# Minibinder design against a sulfocyanin-like protein

Our target was a sulfocyanin-like C-terminal domain-containing protein from Actinomycetes.

Target sequence: MWLHKMSYTAMSAVMYAGLGLGGVATGATITPRQQPACTAPPLQGRVVDVSLSEMGSGMMSPGPNPGSHGTRMRLTVTPSSVPAGKVSLRAYNAGALAHEVVVLPLPAGQTPGRRVTGSDGRVSETGSLGEASRTCGAGAGNGIAPGSTSWTTLTLRPGRYELLCNFPGHYAAGMYAELDVTG

Starting binder sequence: DEYGLIDKNGNLTKAFKLIKQQMIDTARAYGLTRAEYEARARKFAAAFGSEEMLRQFEEAGDKYYNQ

Co-folded model of the target and the binder:
């Protein structure tokens, strides 16, 4: 069970005549699902693109043997270093599962990916500075649906930060990356 | 590294078990048909080259959809 975050907006499709054709005759009304191609608005500050995927490059470039496939999910950040101040995360879910981006301070000397997970497969979000977890929207929600985007704008002091997905099991499966903020 | 979806011995990890449950929870939340669930399961398992992932997704799907 997705106990703490459910990223999918349940959109029932009640359609009368089909998509956007006005008054469809079939007795169903389209519930808007056209938002799946959501694009972030212009974002303030330094923009960091965050990509979330379970699909390693092995699907696009299958090797001649099974050992070319990955064993971990991926969260990548571009760029990985930005100046202190206003920073906007623009998160795109390229995977098949719901994902999110939670921002935590990363203490000096600490290696990314070493946080303790609880019995539910999640890390503590104590000290969270914010998150992008709202399908086609800003800030916290129930996660980012496959193929969709979420964003958030934070003010970050100089330091190291860990960006991670906290759906059960995802951090342990490799969904984290470091963002360095320079001052 | 003890993390990831497949350990050094080729066995599926605890993290995969949680993700397997997430695949079912997604199917329930969005009312996915069996065919839609199976397509997602095949795509996921193919990304990791794991027949055992596919088998476990199919087993979970059979449990869910045959109710």
């Amino acid at each position: 069970m997705w106990l703490h975050k459910m990223s999918y907006t349940a959109m029932s499709a009640v359609m009368y005549a089909g998509l956007g054709l006005g008054g469809v005759a079939t007795g169903a009304t389209i519930t808007p699902r056209q938002q799946p191609a959501c694009t972030a608005p212009p974002l303030q500050g330094r923009v960091v693109d965050v990509s979330l995927s379970e699909m390693g490059s092995g699907m696009m470039s299958p090797g001649p043997n099974p050992g070319s496939h990955g064993t971990r999910m991926r969260l990548t950040v571009t760029p990985s270093s930005v100046p202190a101040g206003k920073v906007s995360l623009r998160a795109y879910n390229a995977g098949a599962l719901a994902h999110e981006v939670v921002v935590l301070p990363l203490p000096a000397g600490q290696t990314p990916g070493r946080r303790v997970t609880g019995s539910d497969g999640r890390v503590s979000e104590t000290g969270s500075l914010g998150e992008a977890s709202r399908t086609c929207g800003a800030g916290a929600g129930n996660g980012i649906a496959p193929g969709s985007t979420s964003w958030t704008t934070l003010t970050l002091r100089p330091g190291r930060y860990e960006l991670l997905c906290n759906f059960p099991g995802h951090y342990a499966a490799g969904m984290y990356a470091e963002l360095d903020v320079t001052g | 590294d003890e993390y990831g979806l497949i350990d050094k011995n080729g066995n599926l990890t605890k993290a995969f078990k949680l993700i397997k449950q997430q695949m079912i929870d997604t199917a329930r939340a969005y009312g996915l048909t069996r065919a839609e669930y199976e397509a997602r399961a095949r795509k996921f398992a193919a990304a990791f080259g794991s027949e055992e992932m596919l088998r476990q997704f199919e087993e979970a799907g059979d449990k869910y959809y045959n109710q």

Every structure and every effect on binding described here was computed, and none was measured.

## The N-terminal loop and the two helices

If you made G4→N in the binder's N-terminal loop, predicted binding went sharply down. The glycine had formed a backbone-to-backbone hydrogen bond with the target's A172. With asparagine that bond was gone, the binder shifted, and the new side chain lay against the target's T71. Glycine allows close approaches and backbone angles that other residues find difficult, and the loop may have needed that freedom.

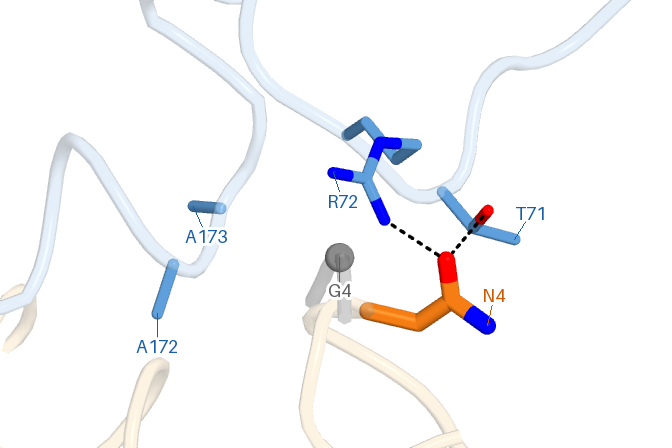
G4→N near the target's T71, R72, A172 and A173, with the old side chain in gray, the new one in orange and target residues in blue. Only one of the repeated predictions is pictured each time, with dashes for its possible hydrogen bonds; the text goes by what most predictions agree on, which may be fewer bonds.

Now, when it came to the next residue, L5→N, predicted binding got much worse than for the starting design. The leucine had rested on the target's A173 while its backbone hydrogen-bonded to that of the target's T71. The variant could not be placed reliably on the target, so we had no new contacts to read. Plausibly, a polar amide was a poor stand-in for a hydrocarbon side chain here.

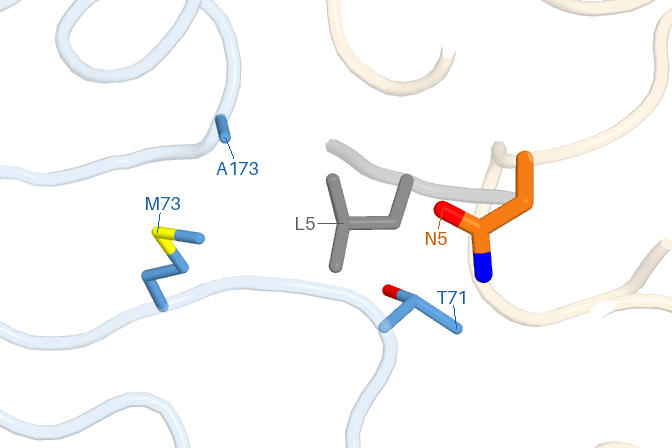
L5→N near the target's T71, M73 and A173, with the variant laid onto the earlier design's pose.

F44→Q, in the binder's second helix, made predicted binding essentially no different. The phenyl ring had covered the target's E54, M73 and L97, whereas glutamine kept only E54. The binder moved, and its F48 lost the target's R72. Meanwhile its L5 settled against the target's T71 and R72, and its K14 hydrogen-bonded to the backbone of the target's G118. Those gains may have offset the losses. We stayed with the starting design.

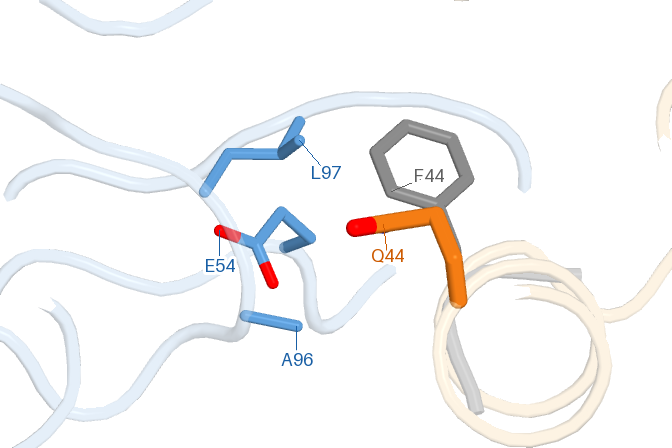
F44→Q near the target's E54, A96 and L97, with the old binder laid onto the new pose.

The verdict on G4→D, back in the loop, was that it hurt predicted binding. Aspartate formed a salt bridge with the target's R72, but the backbone bond to the target's A172 disappeared. In the shifted pose, the binder's Q22 gained the target's F167, while its A15 left the target's G169. The charge pair apparently did not repay the loss of the glycine's fit.

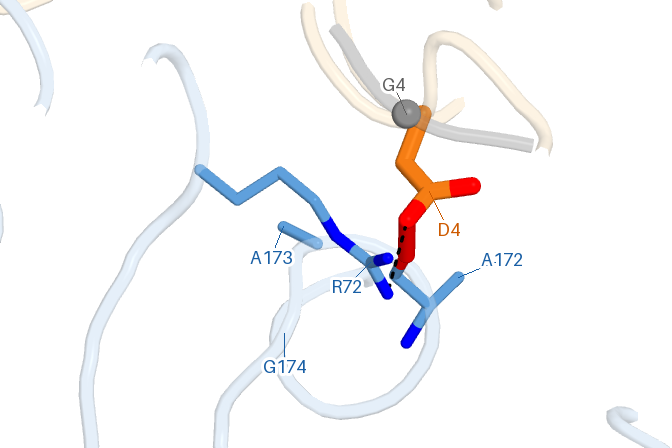
G4→D near the target's R72, A172, A173 and G174, with the old binder laid onto the new pose.

Our look at D25→F, in the binder's first helix, found it about neutral for predicted binding. The aspartate had only grazed the target's W2 and M6, and phenylalanine made no lasting contact at all. A large hydrophobic ring presumably offered little with no surface to settle on, and it was not kept.

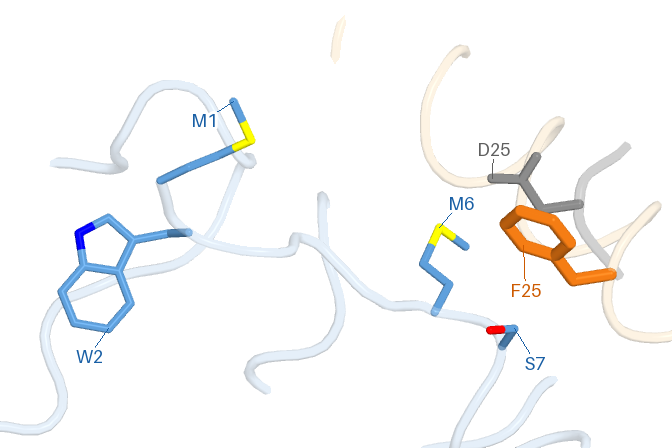
D25→F near the target's M1, W2, M6 and S7.

If you made G4→V/L5→M together in the loop, predicted binding went down. Valine merely brushed the target's G70 and T71, methionine leaned on T71, and the backbone bonds to the target's A172 and T71 were both lost. As the binder shifted, its Y3 picked up the target's A173, and its A15 lost the target's G169. Its I19 traded the target's H170 for L97, and its Q22 traded the target's L97 for a hydrogen bond to the P168 backbone.

We could not divide the blame between the substitutions. Still, every replacement of G4 had removed the same backbone bond, and the starting design remained the best design so far.

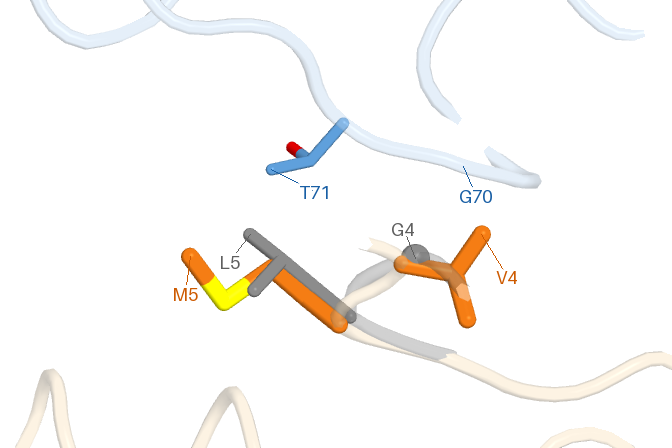
G4→V/L5→M near the target's G70 and T71, with the old binder laid onto the new pose.

## Side chains along the helical faces

Now, when it came to A15→Y in the first helix, predicted binding got better. Alanine had simply touched the target's G169. Tyrosine reached farther, laying its ring on the target's A172 and hydrogen-bonding to the target's T117. The binder's Y3 also gained a hydrogen bond to the backbone of the target's R115. This site seemed to suit a side chain that offered both a packing surface and a polar tip. The Y15 variant became the best design so far, and the next round started from it.

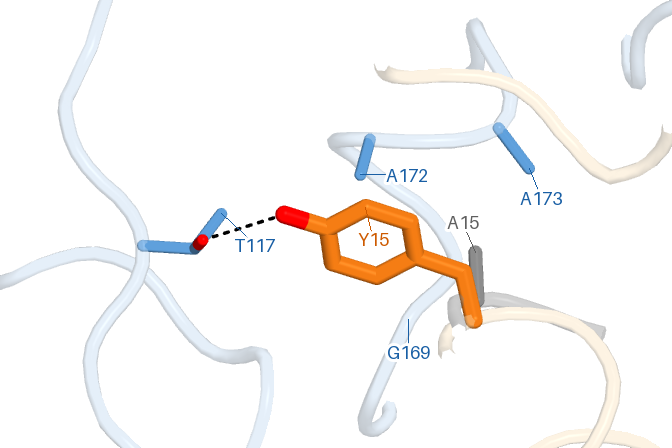
A15→Y near the target's T117, G169, A172 and A173.

Y30→F, farther along that helix, made predicted binding weaker. In the best design so far, this tyrosine had hydrogen-bonded to the backbone of the target's M6 and packed against the target's Y8. Phenylalanine kept neither contact and only skimmed the target's A145 in an altered pose. The two residues differ by just a hydroxyl, so that group probably helped position the ring. We kept the tyrosine.

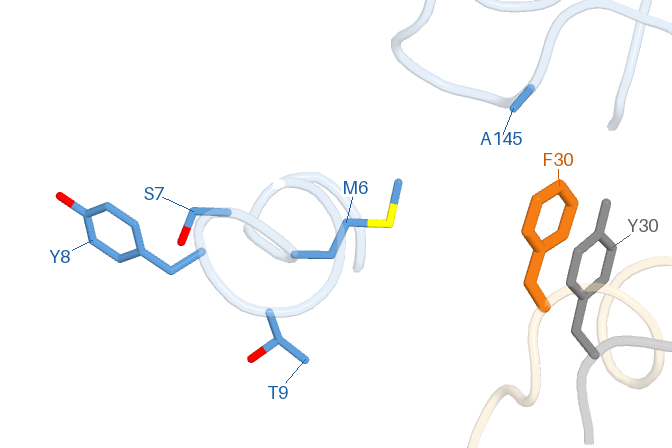
Y30→F near the target's M6, S7, Y8, T9 and A145.

The verdict on I19→R, also in the first helix, was that it badly hurt predicted binding. Isoleucine had sat against the target's M73, a natural pairing of nonpolar side chains. With arginine, no trustworthy arrangement of the complex emerged. The likely explanation was that a long, charged residue was hard to accommodate on this hydrophobic spot. I19 stayed.

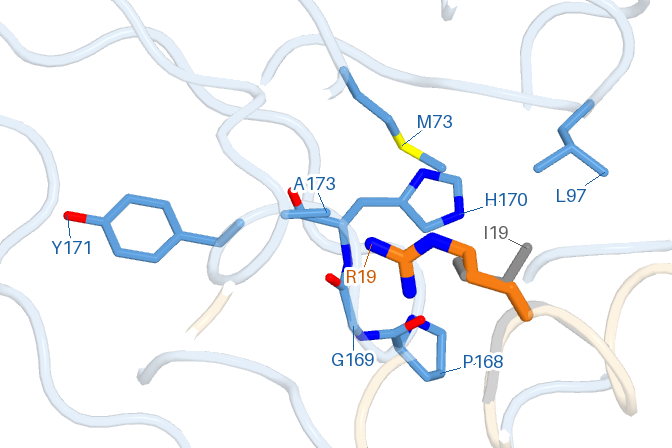
I19→R near the target's M73, L97, P168, G169, H170, Y171 and A173, with the variant laid onto the earlier design's pose.

Our look at F48→I, in the second helix, found it harmful to predicted binding. Phenylalanine had spanned the target's E54, T71 and R72. Isoleucine held on to T71 and touched the target's G70, but let go of E54 and R72. Being hydrophobic was apparently not enough, and a broad, flat ring probably covered this patch better than a short, branched chain. F48 stayed too.

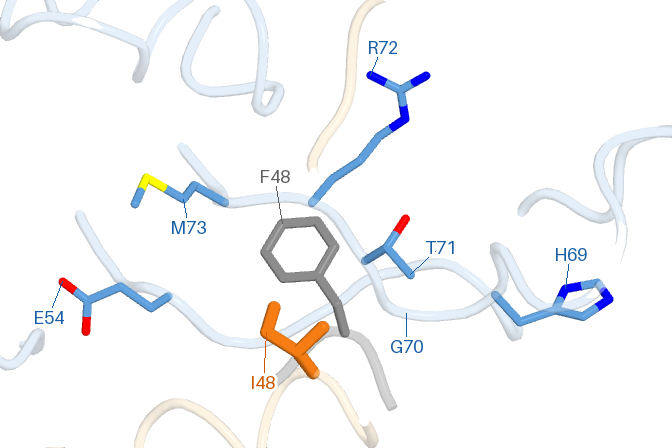
F48→I near the target's E54, H69, G70, T71, R72 and M73.

## The surface around the target's L97 and its neighbours

If you made T26→D/F44→W, one substitution in each helix, predicted binding went up. Threonine had packed against the target's M6, whereas aspartate hydrogen-bonded to the backbone of the target's A98. Tryptophan covered the same target residues as phenylalanine had: E54, M73 and L97. The pose changed, bringing the binder's Q22 onto the target's F167, its Y30 onto the target's A145 and its R40 onto the target's P146. This round alone could not tell us which substitution was responsible. Both went forward in the new best design so far.

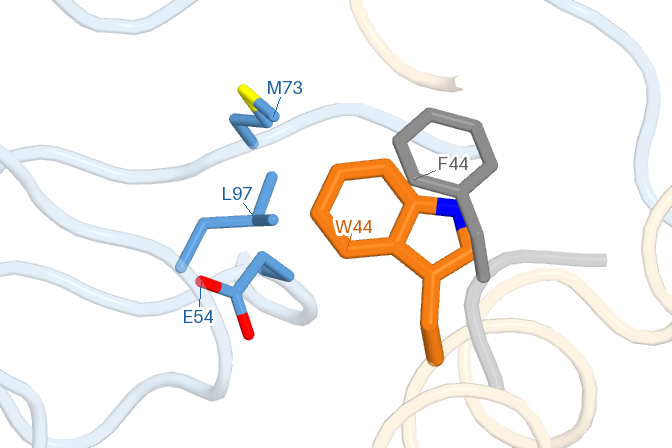
F44→W near the target's E54, M73 and L97.

Now, when it came to the reversal, W44→F, predicted binding got better again. The smaller ring still covered the target's E54, M73 and L97, and the binder's K43 gained contact with the target's A96. Tryptophan's extra bulk had reached no additional partners and may have hindered the fit nearby.

This variant became the best design so far, and it also untangled the previous round. It differed from the Y15 variant only by T26→D, so the predicted gain over that design belonged to the aspartate. A carboxylate is a good hydrogen-bond acceptor, which probably suited the target's backbone at A98.

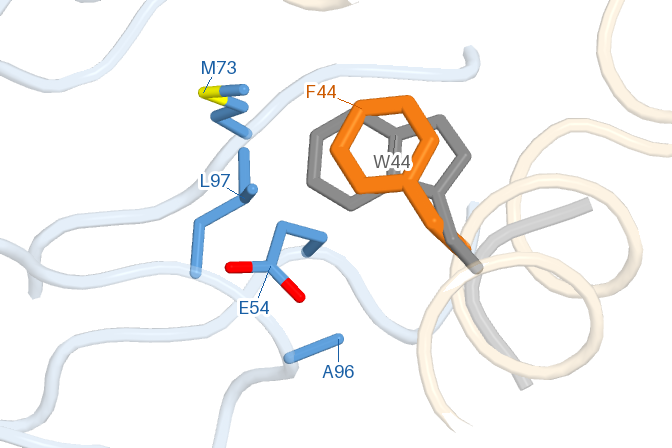
W44→F near the target's E54, M73, A96 and L97.

K43→E, next door in the second helix, made predicted binding about the same. Lysine had lain along the target's M55 and A96 and hydrogen-bonded to the backbone of the target's A94. Glutamate retained only A96, in a shifted pose that put its negative charge near the target's E54. Those contacts looked less favorable and did not explain the unchanged result. We carried on with lysine.

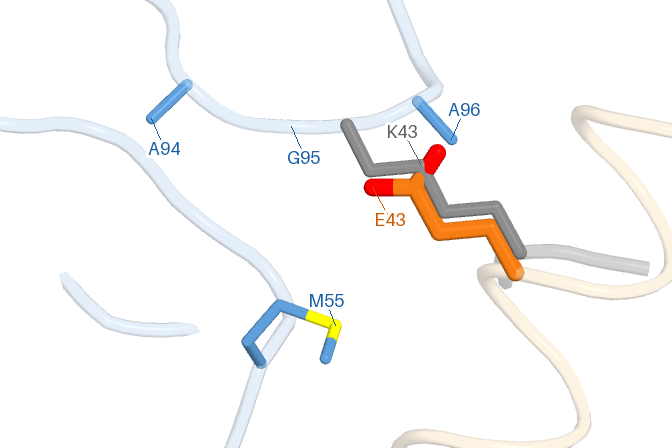
K43→E near the target's M55, A94, G95 and A96.

The verdict on Y3→G/L18→F, in the loop and first helix, was that the pair hardly mattered for predicted binding. Tyrosine had packed on the target's A172 and hydrogen-bonded to the backbone of the target's R115, while glycine only brushed the target's R72 and A172. At position 18, leucine had touched the target's P168, and phenylalanine extended that contact to the target's D120, G121 and G169 as the binder moved. A loss and a gain may have cancelled, but neither substitution was tried alone. Neither was kept.

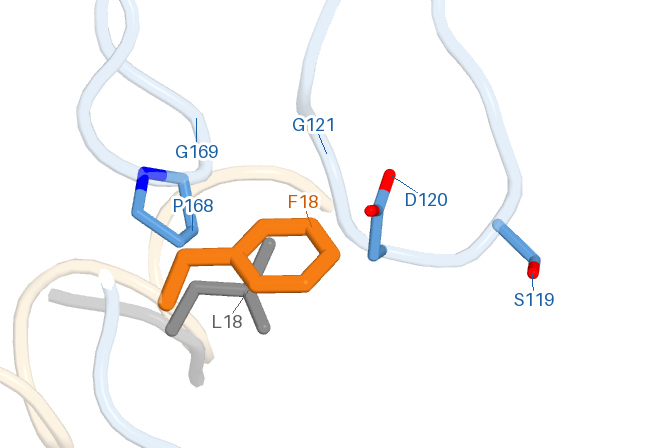
L18→F near the target's S119, D120, G121, P168 and G169.

Our look at F48→Y, in the second helix, found it roughly neutral for predicted binding. Tyrosine preserved the ring's packing on the target's T71 and R72 and added a hydrogen bond to the backbone of the target's M73. A polar group has to give up water to make such a bond, which may be why it brought no clear gain. Taken with the isoleucine result, this suggested that the aromatic ring was what counted. We kept F48.

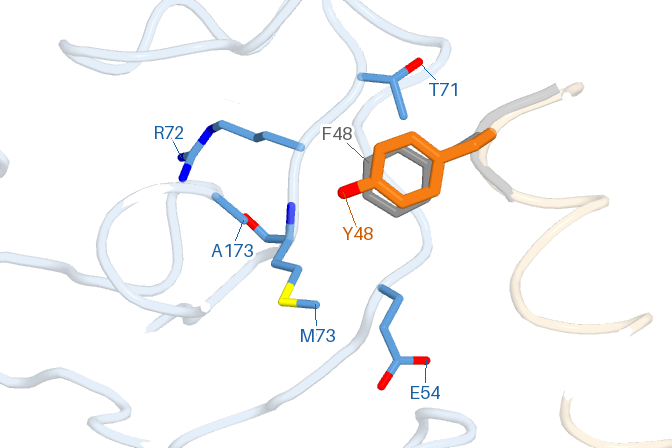
F48→Y near the target's E54, T71, R72, M73 and A173.

If you made K43→R in the same helix, predicted binding stayed put. Arginine kept the hydrogen bond to the backbone of the target's A94, added one to that of G95, and packed on the target's G95 in place of M55 and A96. With lysine, glutamate and arginine all faring alike, charge at this position seemed to matter little. Lysine remained.

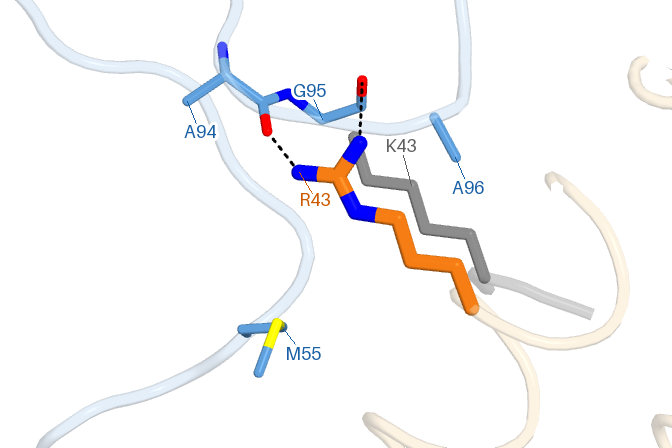
K43→R near the target's M55, A94, G95 and A96.

## The whole interface

The best design overall was the one produced by the W44→F round. It differed from the start only by A15→Y/T26→D, was predicted to bind far better, and had a confidently modelled interface.

Final binder sequence: DEYGLIDKNGNLTKYFKLIKQQMIDDARAYGLTRAEYEARARKFAAAFGSEEMLRQFEEAGDKYYNQ

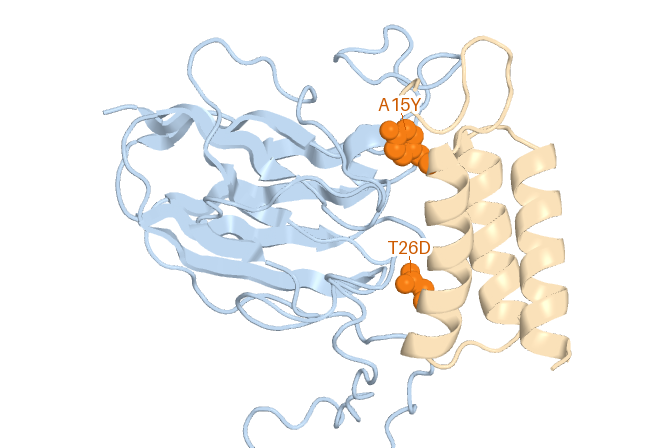
The final complex, with the target in pale blue, the binder in pale orange and the side chains that differ from the start as orange spheres.

So what did this target want from a binder? In the binder's N-terminal loop, the predictions favored glycine at position 4, bonded backbone to backbone with the target's A172, and leucine at 5 against the target's A173.

On the first helix, they favored tyrosine at 15, reaching the target's T117 and A172, and nonpolar isoleucine at 19 on the target's M73. They also favored aspartate at 26, bonded to the target's A98 backbone. Tyrosine beat phenylalanine at 30, although that comparison preceded the ring's move onto the target's A98 and A145. The binder's Q22, hydrogen-bonded to the target's A98 and H170, and its M23, on the target's L97, sat in the interface throughout much of the work but were never varied.

On the second helix, the predictions favored an aromatic ring, phenylalanine or tyrosine, at 48 over the target's T71 and R72. At 44 they preferred phenylalanine to the bulkier tryptophan, though glutamine was tolerated in the starting design. Binder positions 25 and 43 were indifferent to what we tried.

The things to avoid, by these predictions, were a side chain at binder position 4, even one that made a salt bridge, a polar amide at 5, arginine at 19, loss of the hydroxyl at 30 and a short, branched side chain at 48.